Shaping a minibinder against a Tindallia sporulation protein

How do you grip a surface that is both oily and charged? This site on the Stage 0 sporulation protein A homolog from Tindallia mixes methionines and leucines with lysines, whose stems are greasy but whose tips need water or a polar partner. Our binder is a helical protein of 74 residues. Every structure and outcome here is computed, and none is measured.

Target sequence: MKILIAEDHHPSSYVLKKFLEIYGECTLVENGMDAVNSFLQSLKEGEGFDLICLDILMPKMDGLKTLQSIRKIQEKMKNENKKEPRIIMVTALEETDNIYKAFEEGCDAYLVKPYTKEKLEATLKKLDILPKEST

Starting binder: SSKSSEKLDKLLDQAQEIQQQFDRAREELEEEEESGGDGDDDEEEDEEELEELMEKFIDKAIEVADEMSKEMKQ

Co-folded model of the target and the binder:
Amino acid sequence: MKILIAEDHHPSSYVLKKFLEIYGECTLVENGMDAVNSFLQSLKEGEGFDLICLDILMPKMDGLKTLQSIRKIQEKMKNENKKEPRIIMVTALEETDNIYKAFEEGCDAYLVKPYTKEKLEATLKKLDILPKEST
Amino acid sequence: SSKSSEKLDKLLDQAQEIQQQFDRAREELEEEEESGGDGDDDEEEDEEELEELMEKFIDKAIEVADEMSKEMKQ
């Protein structure tokens, strides 16, 4: 299982990577433009990512714009037997309007920082994402 | 054709070049603000430039996806 993590705050990205390592191989990027480039590269080299975790508050290109771009790229590729990634927003923004906008743009879940390991695991389970060693 | 994956590599490189242009423009904007003195009109035009570069990056990324789709339909 291939996982992309887009988060510019280094301690936050490290913690998330540690939680997700048992699910698959993690690629870490620190902004939205690098996330889009990594997504394109994964489609060129294979079937793409299975899971993408995006912070909204990132420099250069925020996570909502990044989400929108990834879904536009996916739409162009949907007839080419590529994976449709599950996208989780992992962010400090907790206002209802931001949550609704993220779901309108096509995220599958919204996880507000700070979160517990248990809440992350429950979110992943709802999306049918299981640790690679349990399968 | 035998050149299709090379074309895709060039398009990906172009997307990264646009990102570098965005990074340079943003750094120049931050240096200008530290120097001070310029009014809202300059700041508004600089923000438009960054938005245009971001849109150019996104358009190039979609162009990469279009090329991938074309290559895979064979």

Swaps are always in the binder. Each mutant is compared with the parent sequence, the best design so far.

Assume D9Y/F57I is introduced. D9 forms a salt bridge with target K44, and F57 rests against target M33, V36, N37 and M61. Is binding predicted to drop?

Result: Yes, sharply. No reliable bound arrangement emerges. Losing the charge pair, the broad ring or both could be responsible.

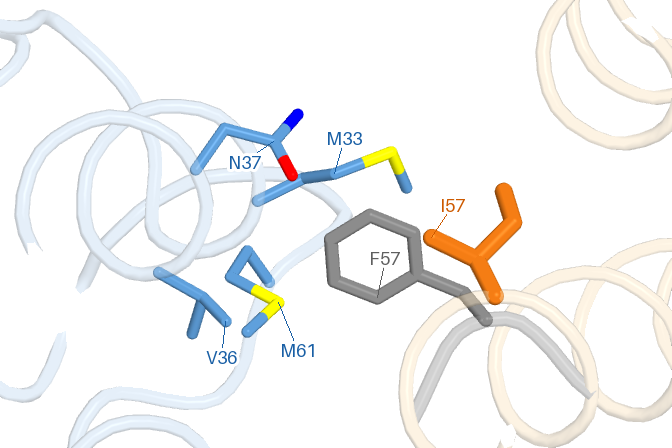
F57I, with the old side chain gray, the new one orange and target M33, V36, N37 and M61 blue. Each close-up shows one of several predicted models, with close polar atoms joined by dashes; only those that persist from model to model count as bonds in the text.

Say we engineer L12N/F57R, replacing that same ring and a leucine touching target L40 and K44. Gain, loss or no real change?

Result: A large predicted loss. The complex cannot be modelled with confidence, plausibly because both swaps bring water-loving groups to greasy surfaces.

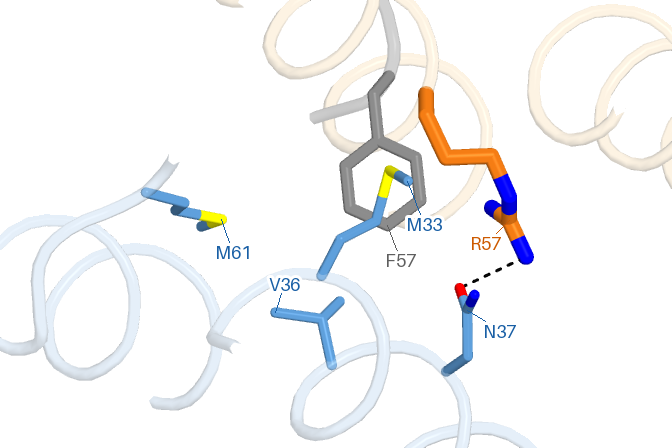
F57R with target M33, V36, N37 and M61.

Does M54W/V64D damage binding? On the binder's second helix, M54 meets target M33, M61 and K65, while V64 meets target L40.

Result: It does; predicted binding suffers greatly. W54 trades target M61 for G32, and binder F57 and I58 also lose M61. D64 puts a charge against target L40. Either bulk or poorly hydrated charge could be at fault.

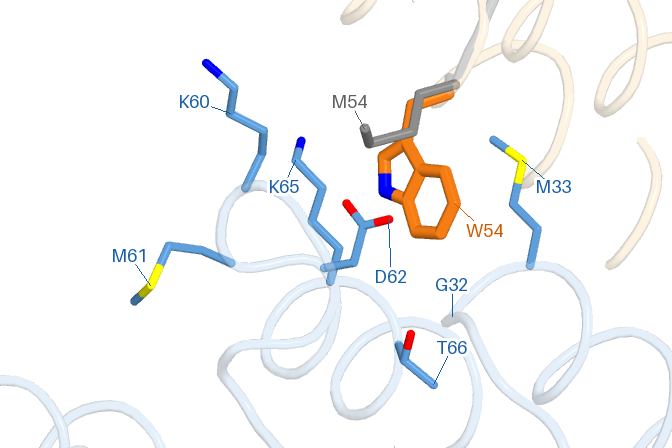
M54W among target G32, M33, M61 and K65.

Does Q19T/F22H hurt or help? On the first helix, Q19 touches target M33 and hydrogen-bonds to D34 and N37, while F22 lies against target M33 and K60.

Result: It helps predicted binding, and this mutant becomes the parent sequence. T19 keeps target M33 and the N37 bond but gives up D34, and H22 keeps the old ring's partners. These contacts do not explain the gain.

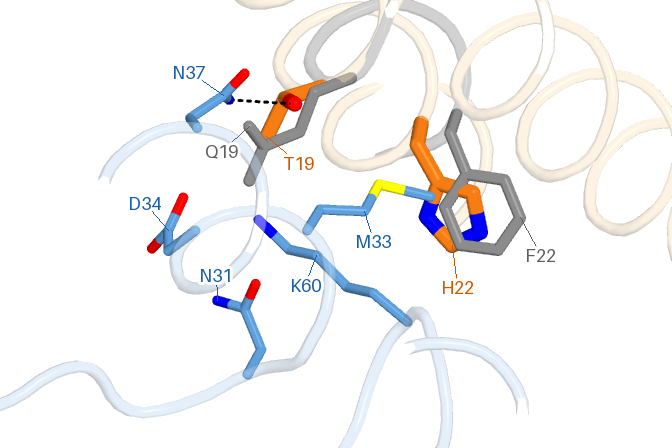
Q19T/F22H near target M33, D34, N37 and K60.

L8 touches target K44, and R26 grazes target P59 and K60. Is L8I/R26M good or bad for binding?

Result: Neither, by prediction, so the parent sequence stays. I8 still reaches target K44, though binder L12 no longer does, and M26 finds no lasting partner. The lost contacts may be worth little.

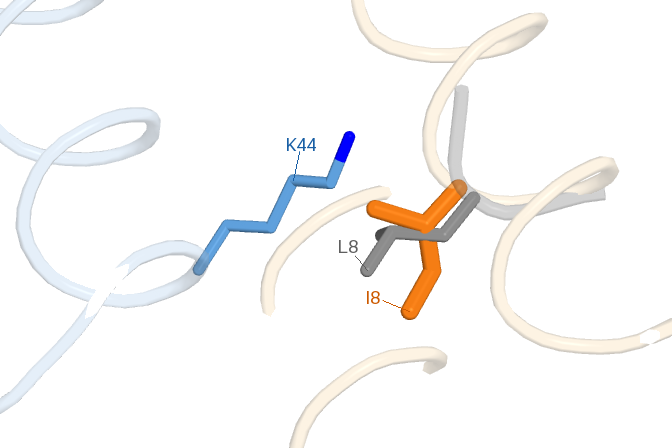
L8I beside target K44.

Assume F57L/D66N is introduced, replacing the ring over target M33, V36, N37 and M61 and an aspartate paired with target K76. Is binding predicted to drop?

Result: Yes, steeply, with no convincing placement of the binder. Three different replacements of F57 now share this fate, suggesting that its ring matters, although each comes with a second swap.

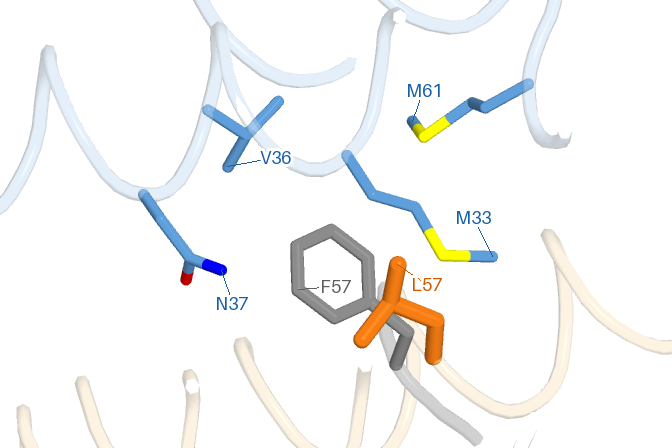
F57L laid onto the parent's pose, with target M33, V36, N37 and M61.

Say we make I58V/D66R. I58 touches target M61, and D66 holds that salt bridge to target K76. Gain, loss or no real change?

Result: No real change is predicted, and neither swap is kept. V58 only brushes target M61, K65 and S69, while R66 sits near the like charge of target K76. The bridge looks dispensable, which further implicates F57L in the previous mutant.

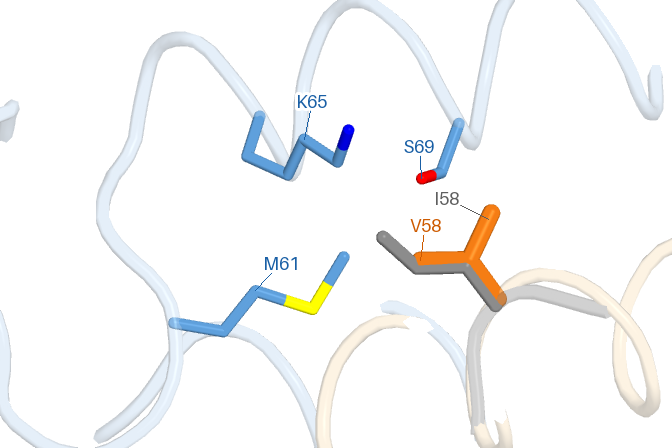
I58V facing target M61, K65 and S69.

Does T19D/M72K damage binding? T19 contacts target M33 and N37, and M72 lies against target M77, E80 and K82.

Result: It does, severely, in the prediction. D19 pairs with target K60 instead, and binder D9 and L12 lose their contacts, suggesting a shifted first helix. Binder K72 loses target M77 and sits near positive K82. Either disturbance could be costly.

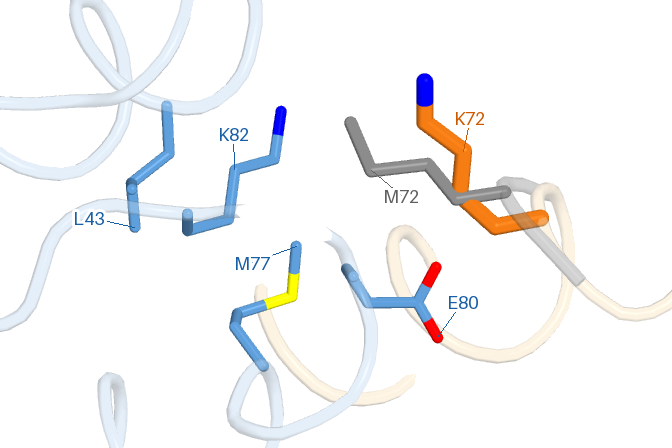
M72K with target L43, M77, E80 and K82.

Does E55D/S69L hurt or help? E55 pairs with target K65, and binder S69 hydrogen-bonds to target E80 and the K76 backbone.

Result: Neither; predicted binding is level and the parent sequence stands. D55 loses its bridge, L69 leans on target M77 and E80, and packing around target K76 thins. New greasy contact may offset the losses.

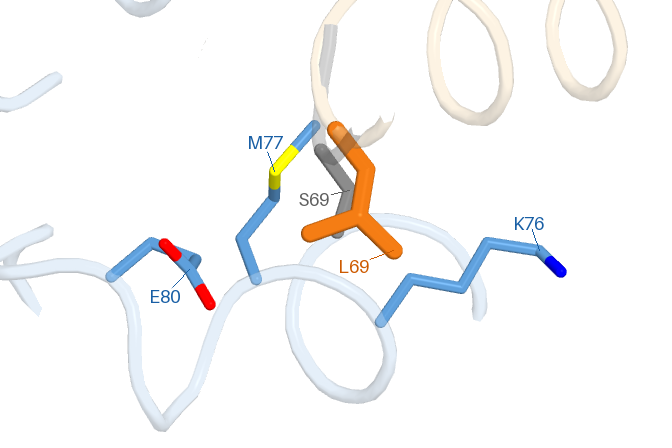
S69L beside target K76, M77 and E80.

A65 nestles against target I73 and K76, and M68 against target L43, K44 and M77. Is A65D/M68G good or bad?

Result: Very bad for predicted binding, with no dependable complex. Aspartate probably forces charge into a snug spot, while glycine removes a whole side chain and may loosen the helix.

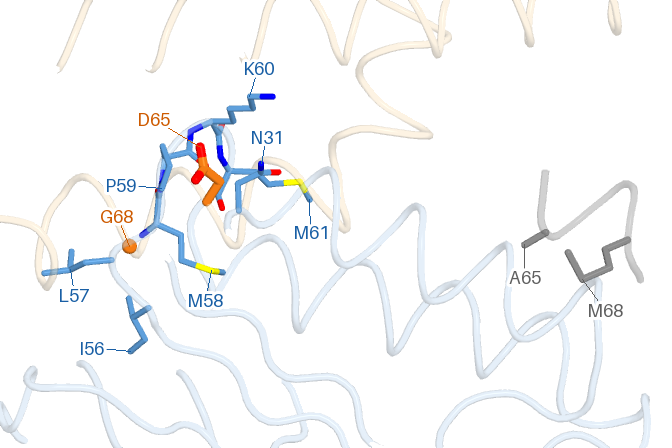
A65D/M68G laid onto the parent's pose, with target N31 and I56 through M61.

Assume R26W/M54L is introduced. R26 skims target P59 and K60, and M54 touches target M33, M61 and K65. Is binding predicted to drop?

Result: No, it is predicted to rise, and both swaps enter the parent sequence. W26 settles on target P59 and K60, while L54 keeps methionine's partners. A flat ring may suit proline and a lysine stem, and leucine may pack with less loss of flexibility. Their shares cannot be separated.

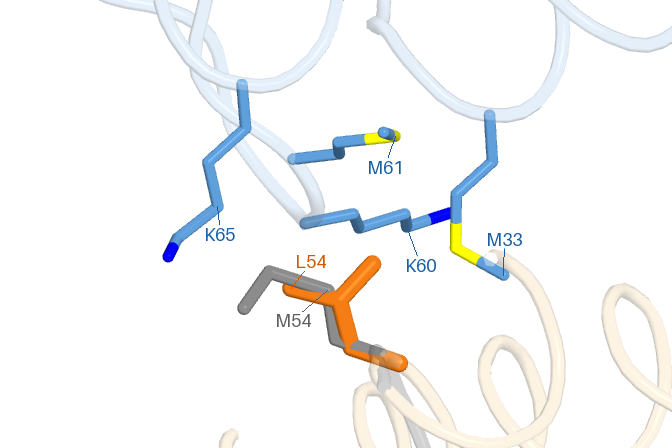
M54L among target M33, K60, M61 and K65.

Say we engineer W26S/M68N, changing that ring on target P59 and K60 and the methionine on target L43, K44 and M77. Gain, loss or no real change?

Result: A heavy predicted loss, leaving the binder's position uncertain. Short polar side chains presumably cannot cover these two patches.

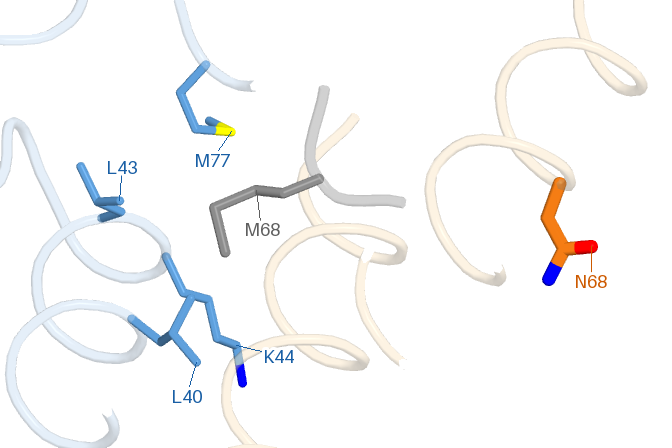
M68N laid onto the parent's pose, with target L40, L43, K44 and M77.

Does L12F/D46L damage binding? L12 touches target L40 and K44, whereas D46, on the second helix, has no steady partner.

Result: It does not; predicted binding improves, and both swaps carry forward. F12 adds target Q41 to leucine's contacts, and L46 stays clear of the target. Wider coverage is a plausible cause, but an indirect effect of L46 remains possible.

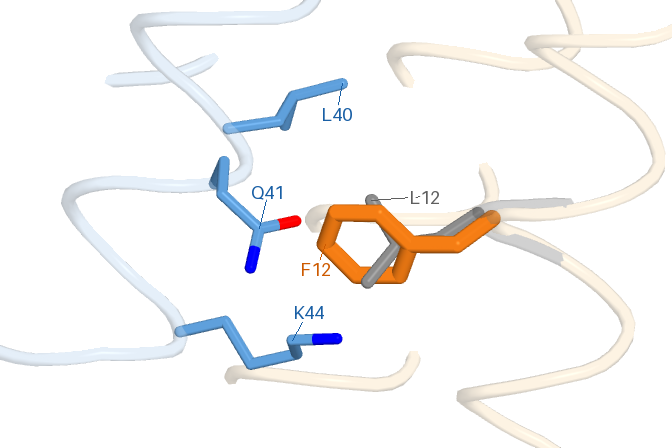
L12F beside target L40, Q41 and K44.

Does I62Y/M72E hurt or help? I62 touches target K72, and binder M72 touches target M77 and K82.

Result: Neither, as modelled, so the parent sequence is unchanged. Y62 hydrogen-bonds to target S69 and spreads over K72, I73 and K76. Binder E72 pairs with target K82 but loses M77 and approaches negative E80. Gains and costs may cancel.

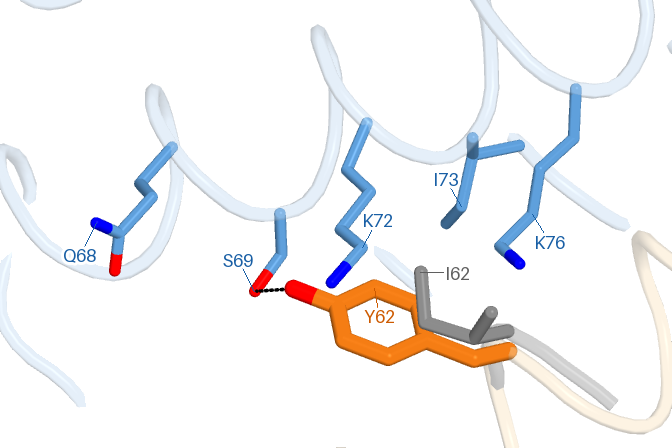
I62Y near target S69, K72, I73 and K76.

A15 hardly reaches target N37, and D23 forms a salt bridge with target K60. Is A15K/D23N good or bad?

Result: Neither for predicted binding, and the mutant is set aside. K15 hydrogen-bonds to target N37 and touches L40, perhaps compensating as N23 reduces the salt bridge to a hydrogen bond.

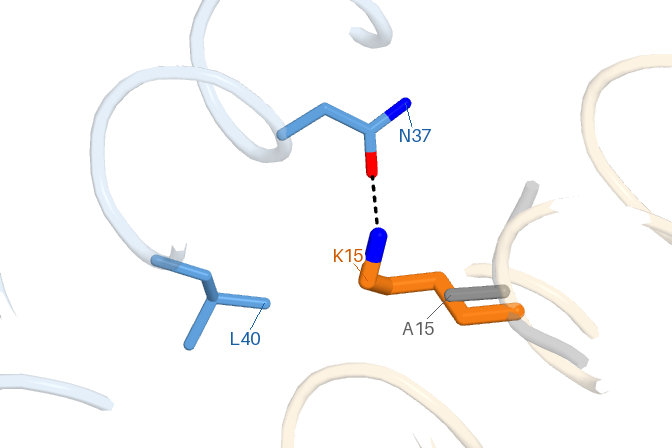
A15K with target N37 and L40.

Assume F12W/M68Y is introduced. F12 covers target L40, Q41 and K44, and M68 meets target L43, K44 and M77. Is binding predicted to drop?

Result: Yes, a drop is predicted. Y68 keeps its neighbours and hydrogen-bonds to the target L43 backbone, but W12 loses target K44, and binder F57, A65 and M72 each shed packing. The larger rings may prop the surfaces apart.

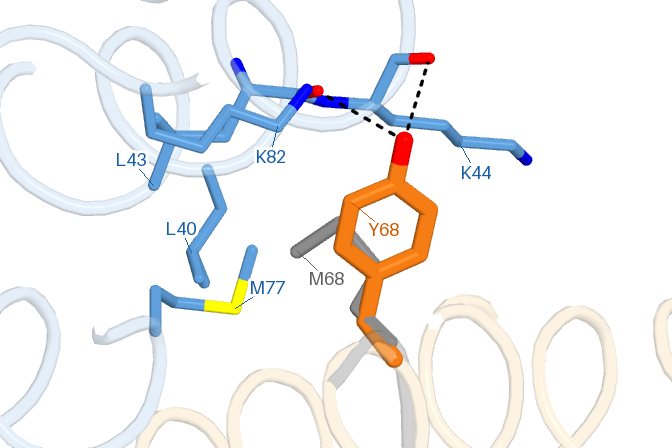
M68Y among target L40, L43, K44, M77 and K82.

Say we make A15K/L29Y. A15 lightly touches target N37, and L29 has no lasting target contact. Gain, loss or no real change?

Result: No real predicted change, so neither swap stays. K15 again reaches target N37 and L40, while Y29 remains unengaged. With binder D23 intact this time, the lysine's contacts appear to add little.

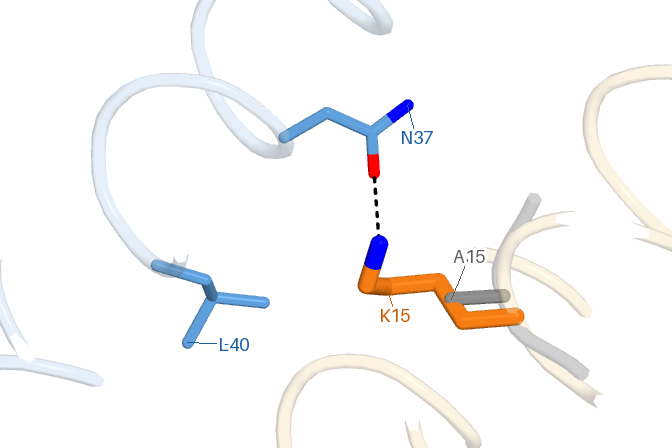
A15K beside target N37 and L40.

Does I62V/A65R damage binding? I62 rests on target K72, and A65 tucks against target I73, K76 and M77.

Result: It does; predicted binding suffers badly. V62 keeps its partner. R65 bonds to the target K72 backbone but brings positive charge near K76, and binder S69 loses its bond to the target backbone. Since A65D also accompanies a large loss, this position probably has little tolerance for bulk or charge.

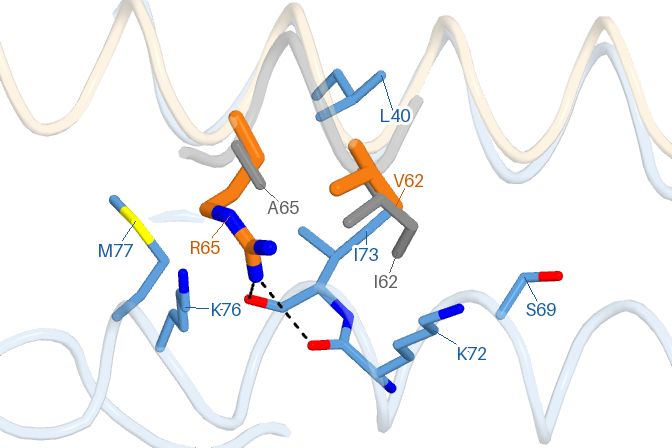
I62V/A65R with target K72, I73, K76 and M77.

Does S4W/L8W hurt or help? Neither S4, in the binder's opening loop, nor L8 steadily touches the target in the parent sequence.

Result: It hurts predicted binding. Both tryptophans reach target K44, and W4 bonds to its backbone, but binder F12 loses that lysine. The new rings may displace a more useful contact.

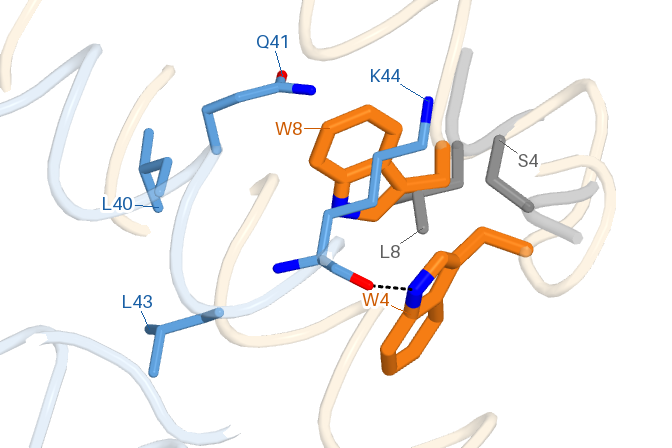
S4W/L8W near target L40, Q41, L43 and K44.

The best design carries L12F/Q19T/F22H/R26W/D46L/M54L. Its interface is confidently modelled, and it is predicted to bind far better than the start.

Final binder: SSKSSEKLDKLFDQAQEITQQHDRAWEELEEEEESGGDGDDDEEELEEELEELLEKFIDKAIEVADEMSKEMKQ

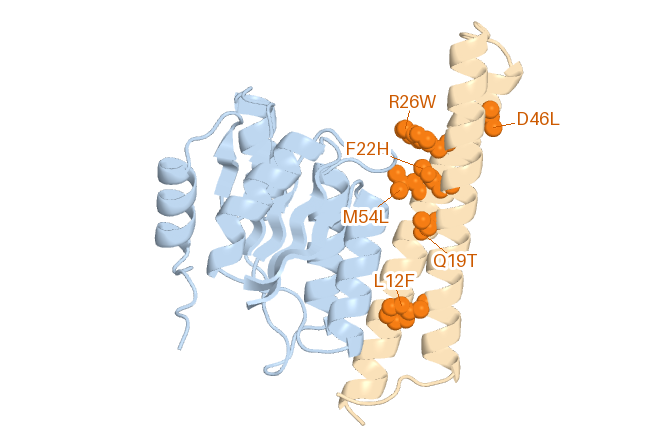
The final complex, with the target pale blue, the binder pale orange and side chains that differ from the start as orange spheres.

What does this target want? Since swaps come in pairs, each preference is an inference. On the binder's second helix, the predictions favor aromatic F57 over target M33, V36, N37 and M61, with L54 alongside, tiny A65 against target I73, K76 and M77, and flexible, greasy M68 against target L43, K44 and M77. On the first helix, they favor F12 over target L40, Q41 and K44, neutral polar T19 and H22 around target M33, and W26 on target P59 and K60.

The predictions argue against removing the ring at binder position 57, placing charge at 19, 64 or 65, shrinking 68, or crowding the area around target K44 with larger rings. Salt bridges from binder positions 23, 55 and 66 look negotiable, while closely fitted nonpolar side chains appear to carry the interface.